# Editing a minibinder against N-acylneuraminate cytidylyltransferase

A proline flanked by a leucine and an asparagine marks this site on bacterial N-acylneuraminate cytidylyltransferase. Its loop lies near a helix that offers valines, tyrosines and a lysine, giving the 63-residue binder both nonpolar surface and polar partners. Every structure here is a model, and every effect on binding is computed from those models rather than measured.

Target sequence: MKKTITAIVPVKGNSTRLPNKNILPFGETNLLIHKLRQLKQVEEITDIIVSSDSDIMLKMAEEEGVTAMKRPEKYANESVPFGMFLEYICKEVPNEHIMWACATSPLVEPYLYRKAIATYFEKLNEGYDSLITCCPFQTYLMDDNGPVNFKMGLEHKNSEQLPMLYHFTNGINLAPKDKIIEWHYNYGPKAYKLIVNKREAADIDDVYDYVSAKAMYQMNEGEEI

Starting binder: MREVILEAFKDELEVMLDYGSEEFDEEDFRELLEMFADMVGDDEELKAEFEELTEEYEEARGR

Computed backbone of the complex, before any changes:
Amino acid sequence: MKKTITAIVPVKGNSTRLPNKNILPFGETNLLIHKLRQLKQVEEITDIIVSSDSDIMLKMAEEEGVTAMKRPEKYANESVPFGMFLEYICKEVPNEHIMWACATSPLVEPYLYRKAIATYFEKLNEGYDSLITCCPFQTYLMDDNGPVNFKMGLEHKNSEQLPMLYHFTNGINLAPKDKIIEWHYNYGPKAYKLIVNKREAADIDDVYDYVSAKAMYQMNEGEEI
Amino acid sequence: MREVILEAFKDELEVMLDYGSEEFDEEDFRELLEMFADMVGDDEELKAEFEELTEEYEEARGR
Repeated sequence: MKKTITAIVPVKGNSTRLPNKNILPFGETNLLIHKLRQLKQVEEITDIIVSSDSDIMLKMAEEEGVTAMKRPEKYANESVPFGMFLEYICKEVPNEHIMWACATSPLVEPYLYRKAIATYFEKLNEGYDSLITCCPFQTYLMDDNGPVNFKMGLEHKNSEQLPMLYHFTNGINLAPKDKIIEWHYNYGPKAYKLIVNKREAADIDDVYDYVSAKAMYQMNEGEEI
Repeated sequence: MREVILEAFKDELEVMLDYGSEEFDEEDFRELLEMFADMVGDDEELKAEFEELTEEYEEARGR
């Protein structure tokens, strides 16, 4: 199996909960450019592609020396299933392995990409079909009908006694291109869960997420090697 | 809490100034104002700072 990887950075021109999310200031630049510069530090990545409906973001990609791929209008809205978009973009890219790398996970840093790639190829040899990042999640959950994962009264347990769950971070997804096309999804039923910490799991969806991620970045944790 | 709202608003305005009216029309600006006005609510100090930032933006884009 060839170990050639295309990193796809999917970005939309606008977002309903945080306008202009991918081009908001972050670090020395903005979220998109910051992510591209992180990915360029990862020698194991063969090719980097920005997929966008936004001419501004495509221009940023070109200025950073990465491939800009204009997203056809039909894939820019929800009238087409995500799996059909995945099939389309996988057929347009050259390499045998696809990494899904979101600009809205800005604290997924070069060392984690290198670790994920090394782990991915190791786990493929062990019968896994893909890799995803997950964060431990062990807390009380409620829905409209009451407790989901705990009991009230004398059977109440402390949160550390609850069954461990995982937050699917969507920070890194790695899978073989031909399998993504077959599954119509960017990971499979035998995905390996690479455990990440809360900083690495940060995902920007709203104002509070954005400012929180900026604060965590300024605290500067050392790069793992 | 209120510093978070104003910090994000400043950064949104910076984006709109950097790319200008060629990329962002009056509807984009109005939607941004409505979104942040809802977050600001009835906090009088936050309203004053929000309005000041809005005025600074309008002056800057008029150049």

The binder's first helix initially spans the target's loop around Pro19 and its helix around Tyr210, while the second touches target Pro19 and Val207. Each mutant is built on and compared with the working design, meaning the best one so far.

## E7Q+E23V

Under E7Q+E23V, predicted affinity for the target goes down. Binder Glu7, in the first helix, packs on target Val211 and forms a salt bridge with Lys214, while binder Glu23, in the following loop, touches target Ile56. Glutamine cannot supply that charge pairing, which may matter, but the mutant has no reliable pose and the edits cannot be separated.

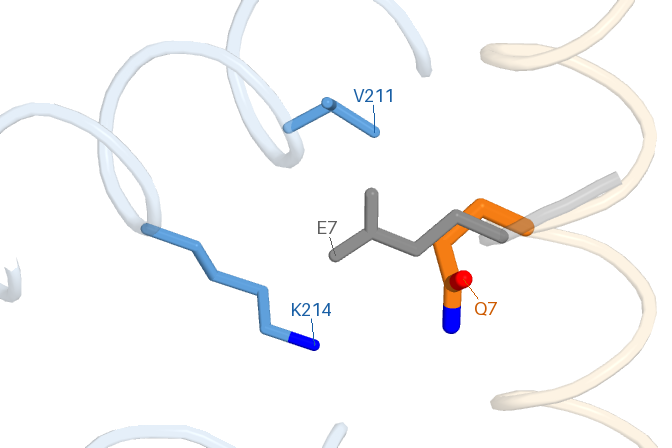
E7Q beside target Val211 and Lys214, with the old side chain gray, the new one orange and target residues blue. In every panel, a dashed line is a polar contact in that particular model; only those that persist from model to model count as bonds in the text.

## V4F+I5L+V15M

The V4F+I5L+V15M mutant is predicted to bind the target far worse. In the binder's first helix, Val4 rests on target Tyr208 and Val211, Ile5 grazes Tyr208, and Val15 meets Asn20, Ile23 and Leu24. Larger side chains at 4 and 15 might crowd these spots, though the modelled pose is too uncertain to tell.

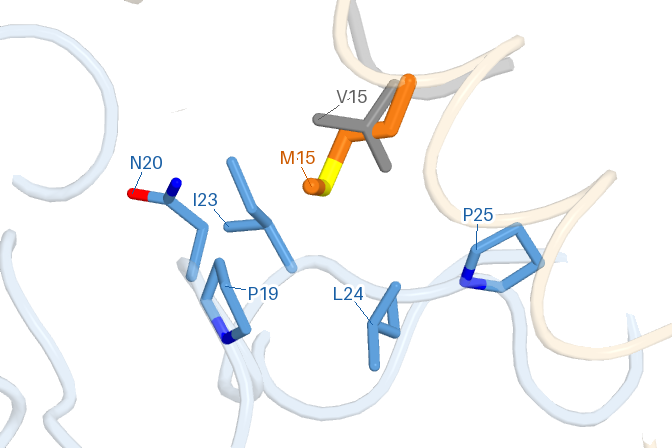
V15M near target Asn20, Ile23 and Leu24.

## V15F+L32I

As for V15F+L32I, the binder is expected to end up binding far worse. Both positions face the target's loop, with Leu32 of the binder's second helix on target Pro19. An aromatic ring at 15 or a beta-branched residue at 32 could disturb that fit, but no dependable placement emerges.

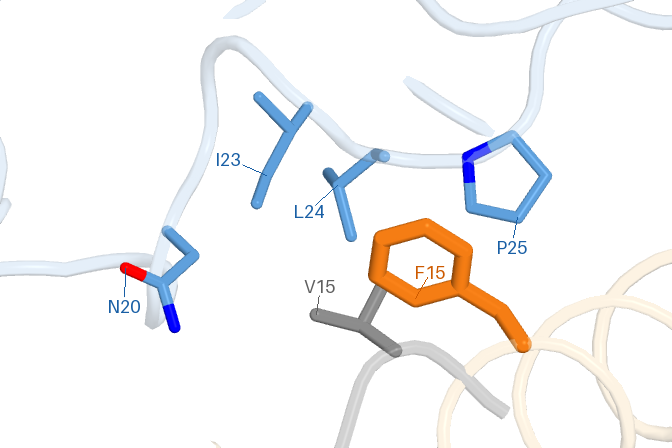
V15F near target Asn20, Ile23, Leu24 and Pro25.

## F24W

Judged against the working design, the F24W mutant's predicted hold on the target is looser. Phe24, in the binder's loop, lies against target Asn20. The larger indole may fit poorly there, although its contacts cannot be established.

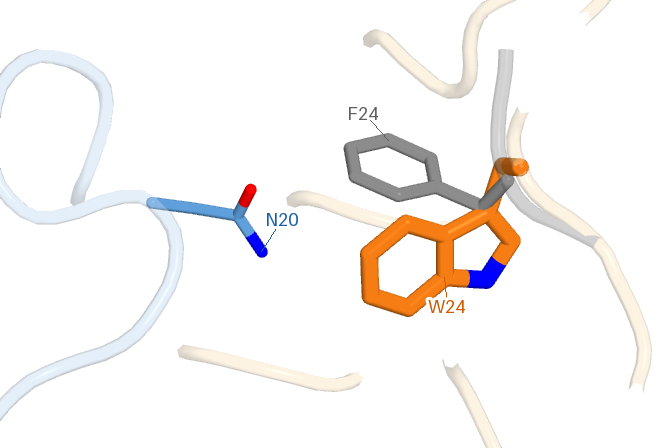
F24W beside target Asn20, with the mutant laid onto the earlier pose.

## V15Q+L33I

The computed affinity of V15Q+L33I comes out behind the working design's. Glutamine replaces the binder valine that packs on the target's loop, while Leu33, in the binder's second helix, has no stable target contact. With the pose unresolved, there is no evidence here of what the new amide does.

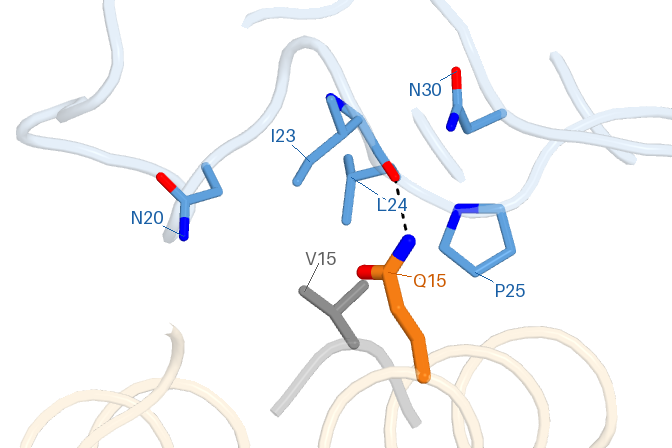
V15Q near target Asn20, Ile23 and Leu24.

## E12A+V15L

Predicted binding with E12A+V15L worsens. Glu12, in the binder's first helix, packs on target Pro19 and Leu24 and hydrogen-bonds to Asn20. Alanine gives up that reach and polarity while leucine adds bulk a turn away. Either could be responsible, and the model cannot place this mutant with confidence.

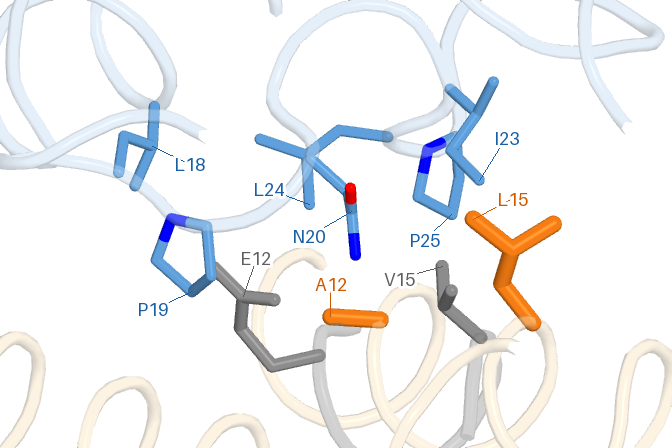
E12A and V15L near target Pro19, Asn20 and Leu24.

## E12S+E14L+M35W

Under E12S+E14L+M35W, modelled affinity goes down. Binder position 12 again shrinks, Glu14 only brushes target Pro25 to begin with, and a bulky ring replaces the second-helix methionine on target Pro19. Lost packing or crowding is plausible, but there is no trustworthy pose to check.

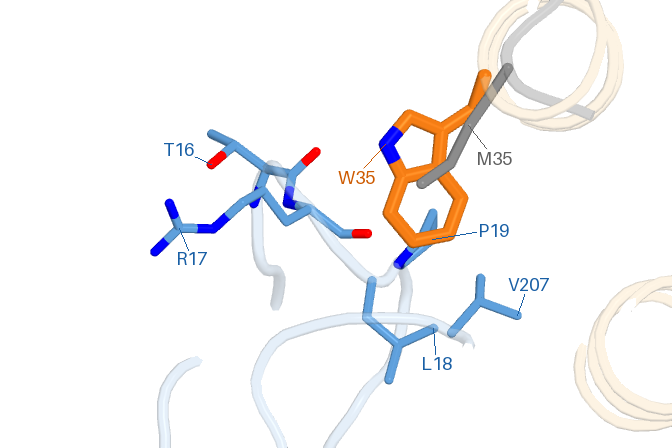
M35W near target Leu18, Pro19 and Val207, laid onto the earlier pose.

## D11P

The D11P mutant is predicted to bind far worse. Binder Asp11 packs on target Pro25 and Tyr210, hydrogen-bonds to that tyrosine and pairs with Lys214. Proline removes the carboxylate and, lacking a backbone NH, probably distorts the first helix too. The pose is uncertain, and the starting binder remains the working design.

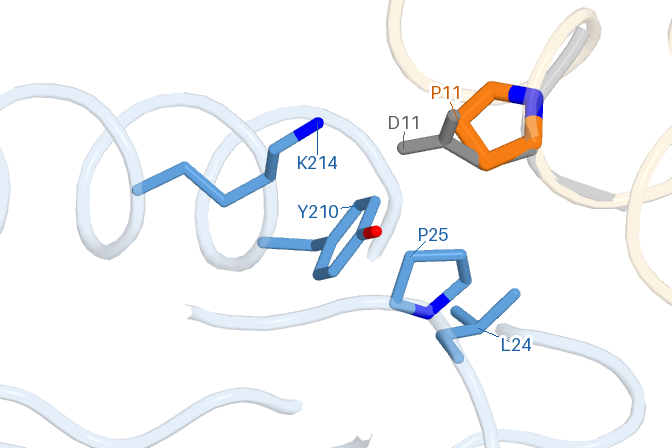
D11P near target Pro25, Tyr210 and Lys214, laid onto the earlier pose.

## E12I+E59R

With E12I+E59R, the binder is expected to end up binding better. Binder Ile12 gives up glutamate's hydrogen bond to target Asn20 and packs on Leu18, Pro19, Leu24 and Tyr210, a largely nonpolar patch that should suit a hydrocarbon side chain. Position 59, in the binder's third helix, has no steady target contact before or after, so Ile12 is the likelier contributor, though it is not tested alone.

The pose also shifts. Binder Met1 and Val4 reach target Ala215, and Val4 gains Lys214, while binder Tyr19, Glu23 and Phe24 leave target Met60, Ile56 and Asn20, respectively. Both edits enter the working design.

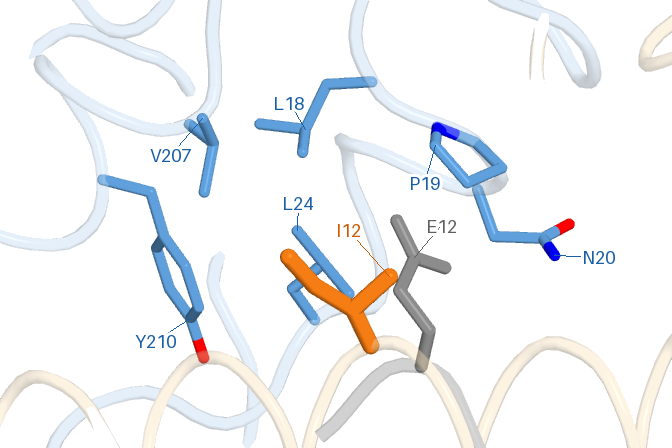
E12I among target Leu18, Pro19, Leu24 and Tyr210.

## V15Q+E23V+L32Y

Judged against the working design, V15Q+E23V+L32Y has a firmer predicted hold. Binder Gln15 trades valine's broad loop packing for a hydrogen bond to the target's Ile23 backbone, still touching Pro25. Binder position 23 moves from target Asn14 to a backbone hydrogen bond with Asn20. Binder position 32, previously on target Val207, now packs on Leu18, Pro19 and Leu24 and hydrogen-bonds to the Pro19 backbone. Loops often leave backbone groups free for such partners.

The pose shifts again, bringing binder Tyr19, Phe24 and Asp28 onto target Met60, Asn20 and Pro19, respectively. Binder Glu7 loses its salt bridge to target Lys214, and Asp11 its hydrogen bond to target Tyr210. All three edits carry forward. V15Q and E23V each appeared in a losing mutant earlier, so an edit is hard to judge apart from its companions.

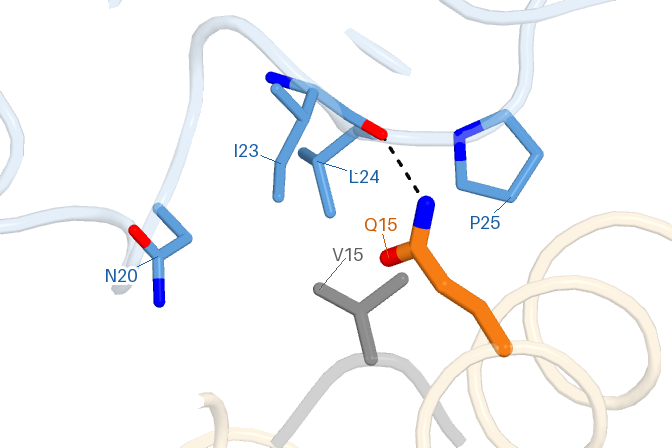
V15Q beside target Ile23, Leu24 and Pro25.

## I12V+D28Q

The predicted affinity of I12V+D28Q comes out behind. One carbon shorter, binder Val12 keeps target Tyr210 but loses Leu24, while position 28, in the second helix, touches target Pro19 either way. New contacts from binder Gln15 and Tyr19, including the latter's hydrogen bond to target Asn30, apparently fail to compensate. Underfilling at 12 is a reasonable guess, but the lost charge at 28 could also count.

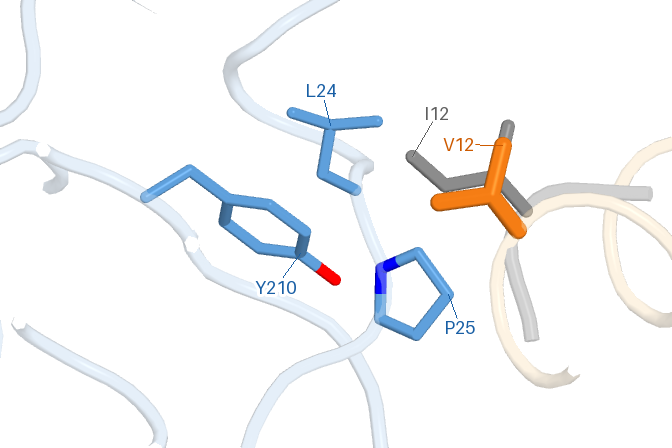
I12V near target Leu24, Pro25 and Tyr210.

## Y32L

Computed binding with Y32L worsens sharply. This reversion isolates the binder's Tyr32. Leucine still touches target Pro19, but loses Leu18, Leu24 and the backbone hydrogen bond, and binder Phe36 comes off target Val211. Tyrosine seems valuable because it combines a broad packing surface with a hydroxyl, so it stays.

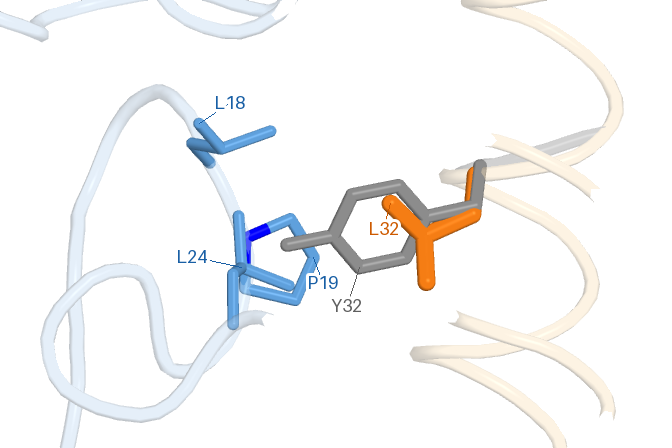
Y32L near target Leu18, Pro19 and Leu24.

## F24Y

Under F24Y, predicted affinity goes up. The binder's ring stays on target Asn20 but leaves Ile23. Elsewhere, binder Glu7 gains packing on target Lys214 and Ile12 on target Pro25, while binder Tyr19 loses target Ile56. A hydroxyl may suit the polar surroundings of an asparagine, but no new hydrogen bond appears, so the contacts do not clearly explain the gain. Tyr24 joins the working design.

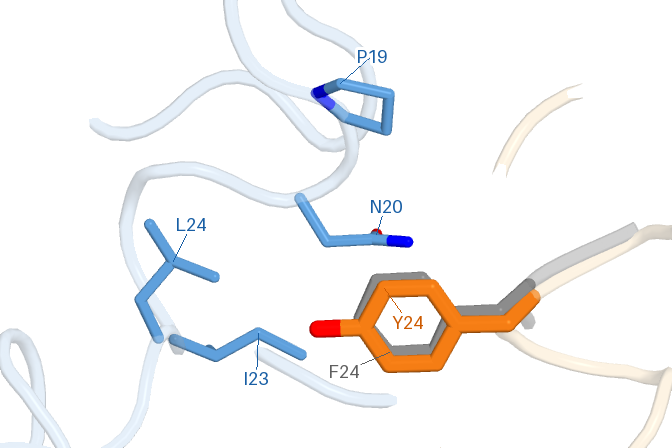
F24Y near target Asn20 and Ile23.

## E3K+E34D+E52A

The E3K+E34D+E52A mutant is predicted to bind about as well. These positions, one per binder helix, lack steady target contacts, and afterward only Lys3 grazes target Ile225. Binder Tyr19 regains target Ile56, while the packing just gained by Glu7 and Ile12 disappears. The edits probably lie too far out to matter much, and none is kept.

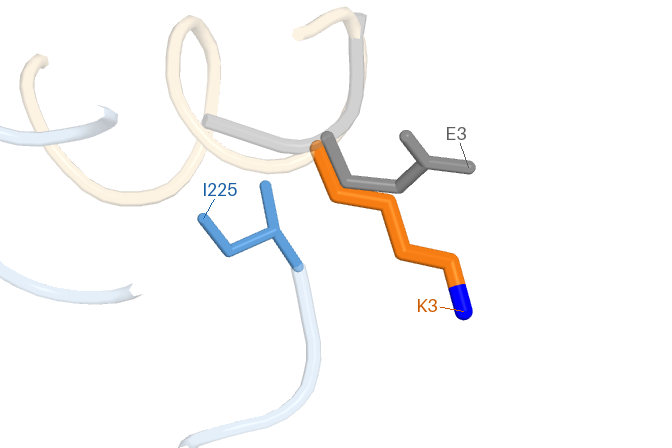
E3K near target Ile225.

## V23N

As for V23N, the binder is expected to end up binding worse. Binder Asn23 preserves the backbone hydrogen bond to target Asn20 and adds packing on Ile56. Binder Ala8 and Tyr19 also pick up target Tyr210 and Ile56, respectively. These additions leave the drop unexplained, a reminder that more contacts need not mean a better interface. Val23 stays.

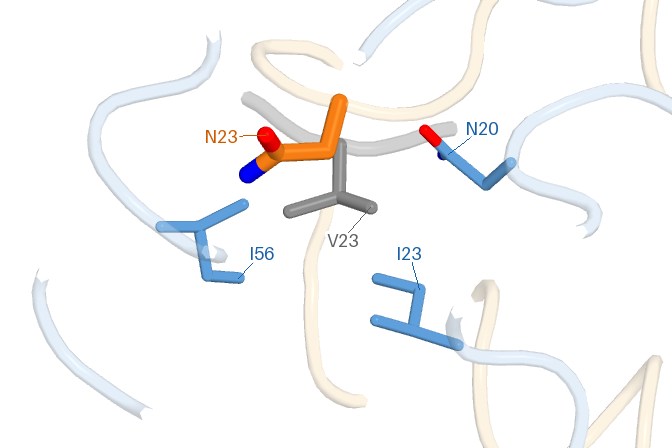
V23N near target Asn20, Ile23 and Ile56.

## D11E

Judged against the working design, D11E's modelled hold is neither firmer nor looser. Like aspartate, binder Glu11 packs on target Pro25 and forms a salt bridge with Lys214. The flexible lysine presumably accommodates either length of acid. Asp11 is retained.

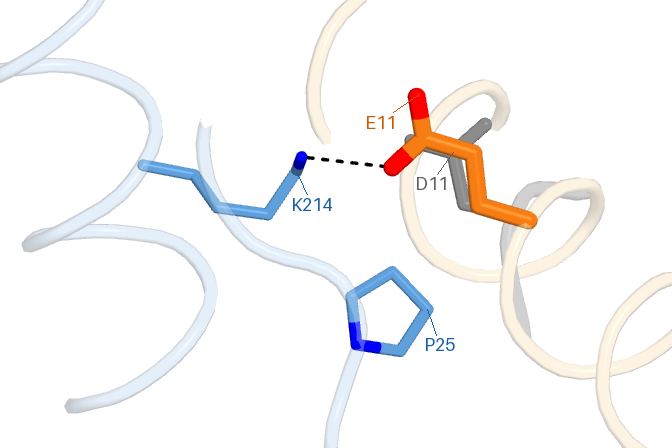
D11E beside target Pro25 and Lys214.

## E3K+R61K

The predicted affinity of E3K+R61K comes out even. Neither position, in the binder's first and third helices, makes steady target contact before or after, which fits the outcome. Binder Ile12 loses target Pro25 without evident cost, and the working design stands.

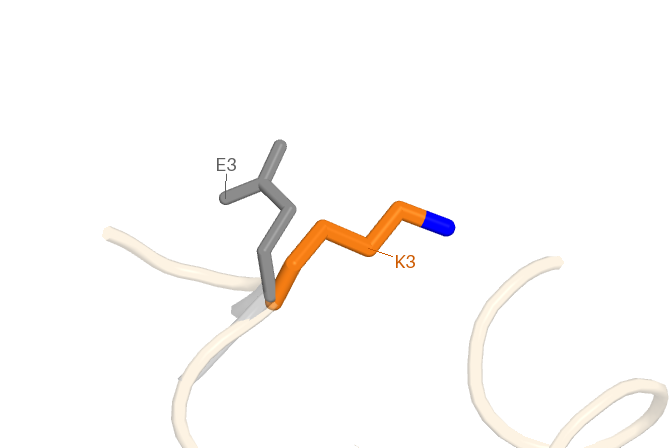
E3K, with no target residue close enough to draw.

## What this target wants from a binder

The best design carries E12I+V15Q+E23V+F24Y+L32Y+E59R. It has a confidently modelled interface and is predicted to bind far better than the start.

Final binder: MREVILEAFKDILEQMLDYGSEVYDEEDFREYLEMFADMVGDDEELKAEFEELTEEYERARGR

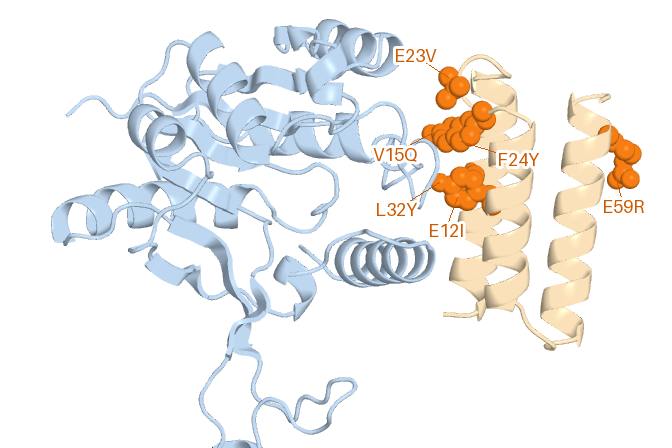
The final complex, with the target pale blue, the binder pale orange and the changed side chains as orange spheres.

The predictions favor a binder that covers the target's Pro19 loop with nonpolar surface while hydrogen-bonding to its backbone. The clearest case is binder Tyr32, which does both. Isoleucine at binder position 12 covers target Leu24, Pro25 and Tyr210, and glutamine at 15 reaches the target's Ile23 backbone, though neither is tested alone. Beside target Asn20, the models prefer valine to asparagine at 23 and tyrosine to phenylalanine at 24.

Along the target's helix, they favor an acid of either length at binder position 11, facing Lys214. Nonpolar binder residues Val4, Ala8, Met35, Phe36 and Met39 cover the stretch from target Val207 to Ala215, while binder Glu7 and Asp38 hydrogen-bond to target Gln218 and Tyr208, respectively.

The predictions argue against proline at binder position 11, leucine in place of Tyr32 and, on the starting binder, tryptophan at 24. Small residues at 12 and bulkier hydrophobic ones at 15 also fare poorly, though only alongside other edits. Surface swaps away from the site offer little expected gain.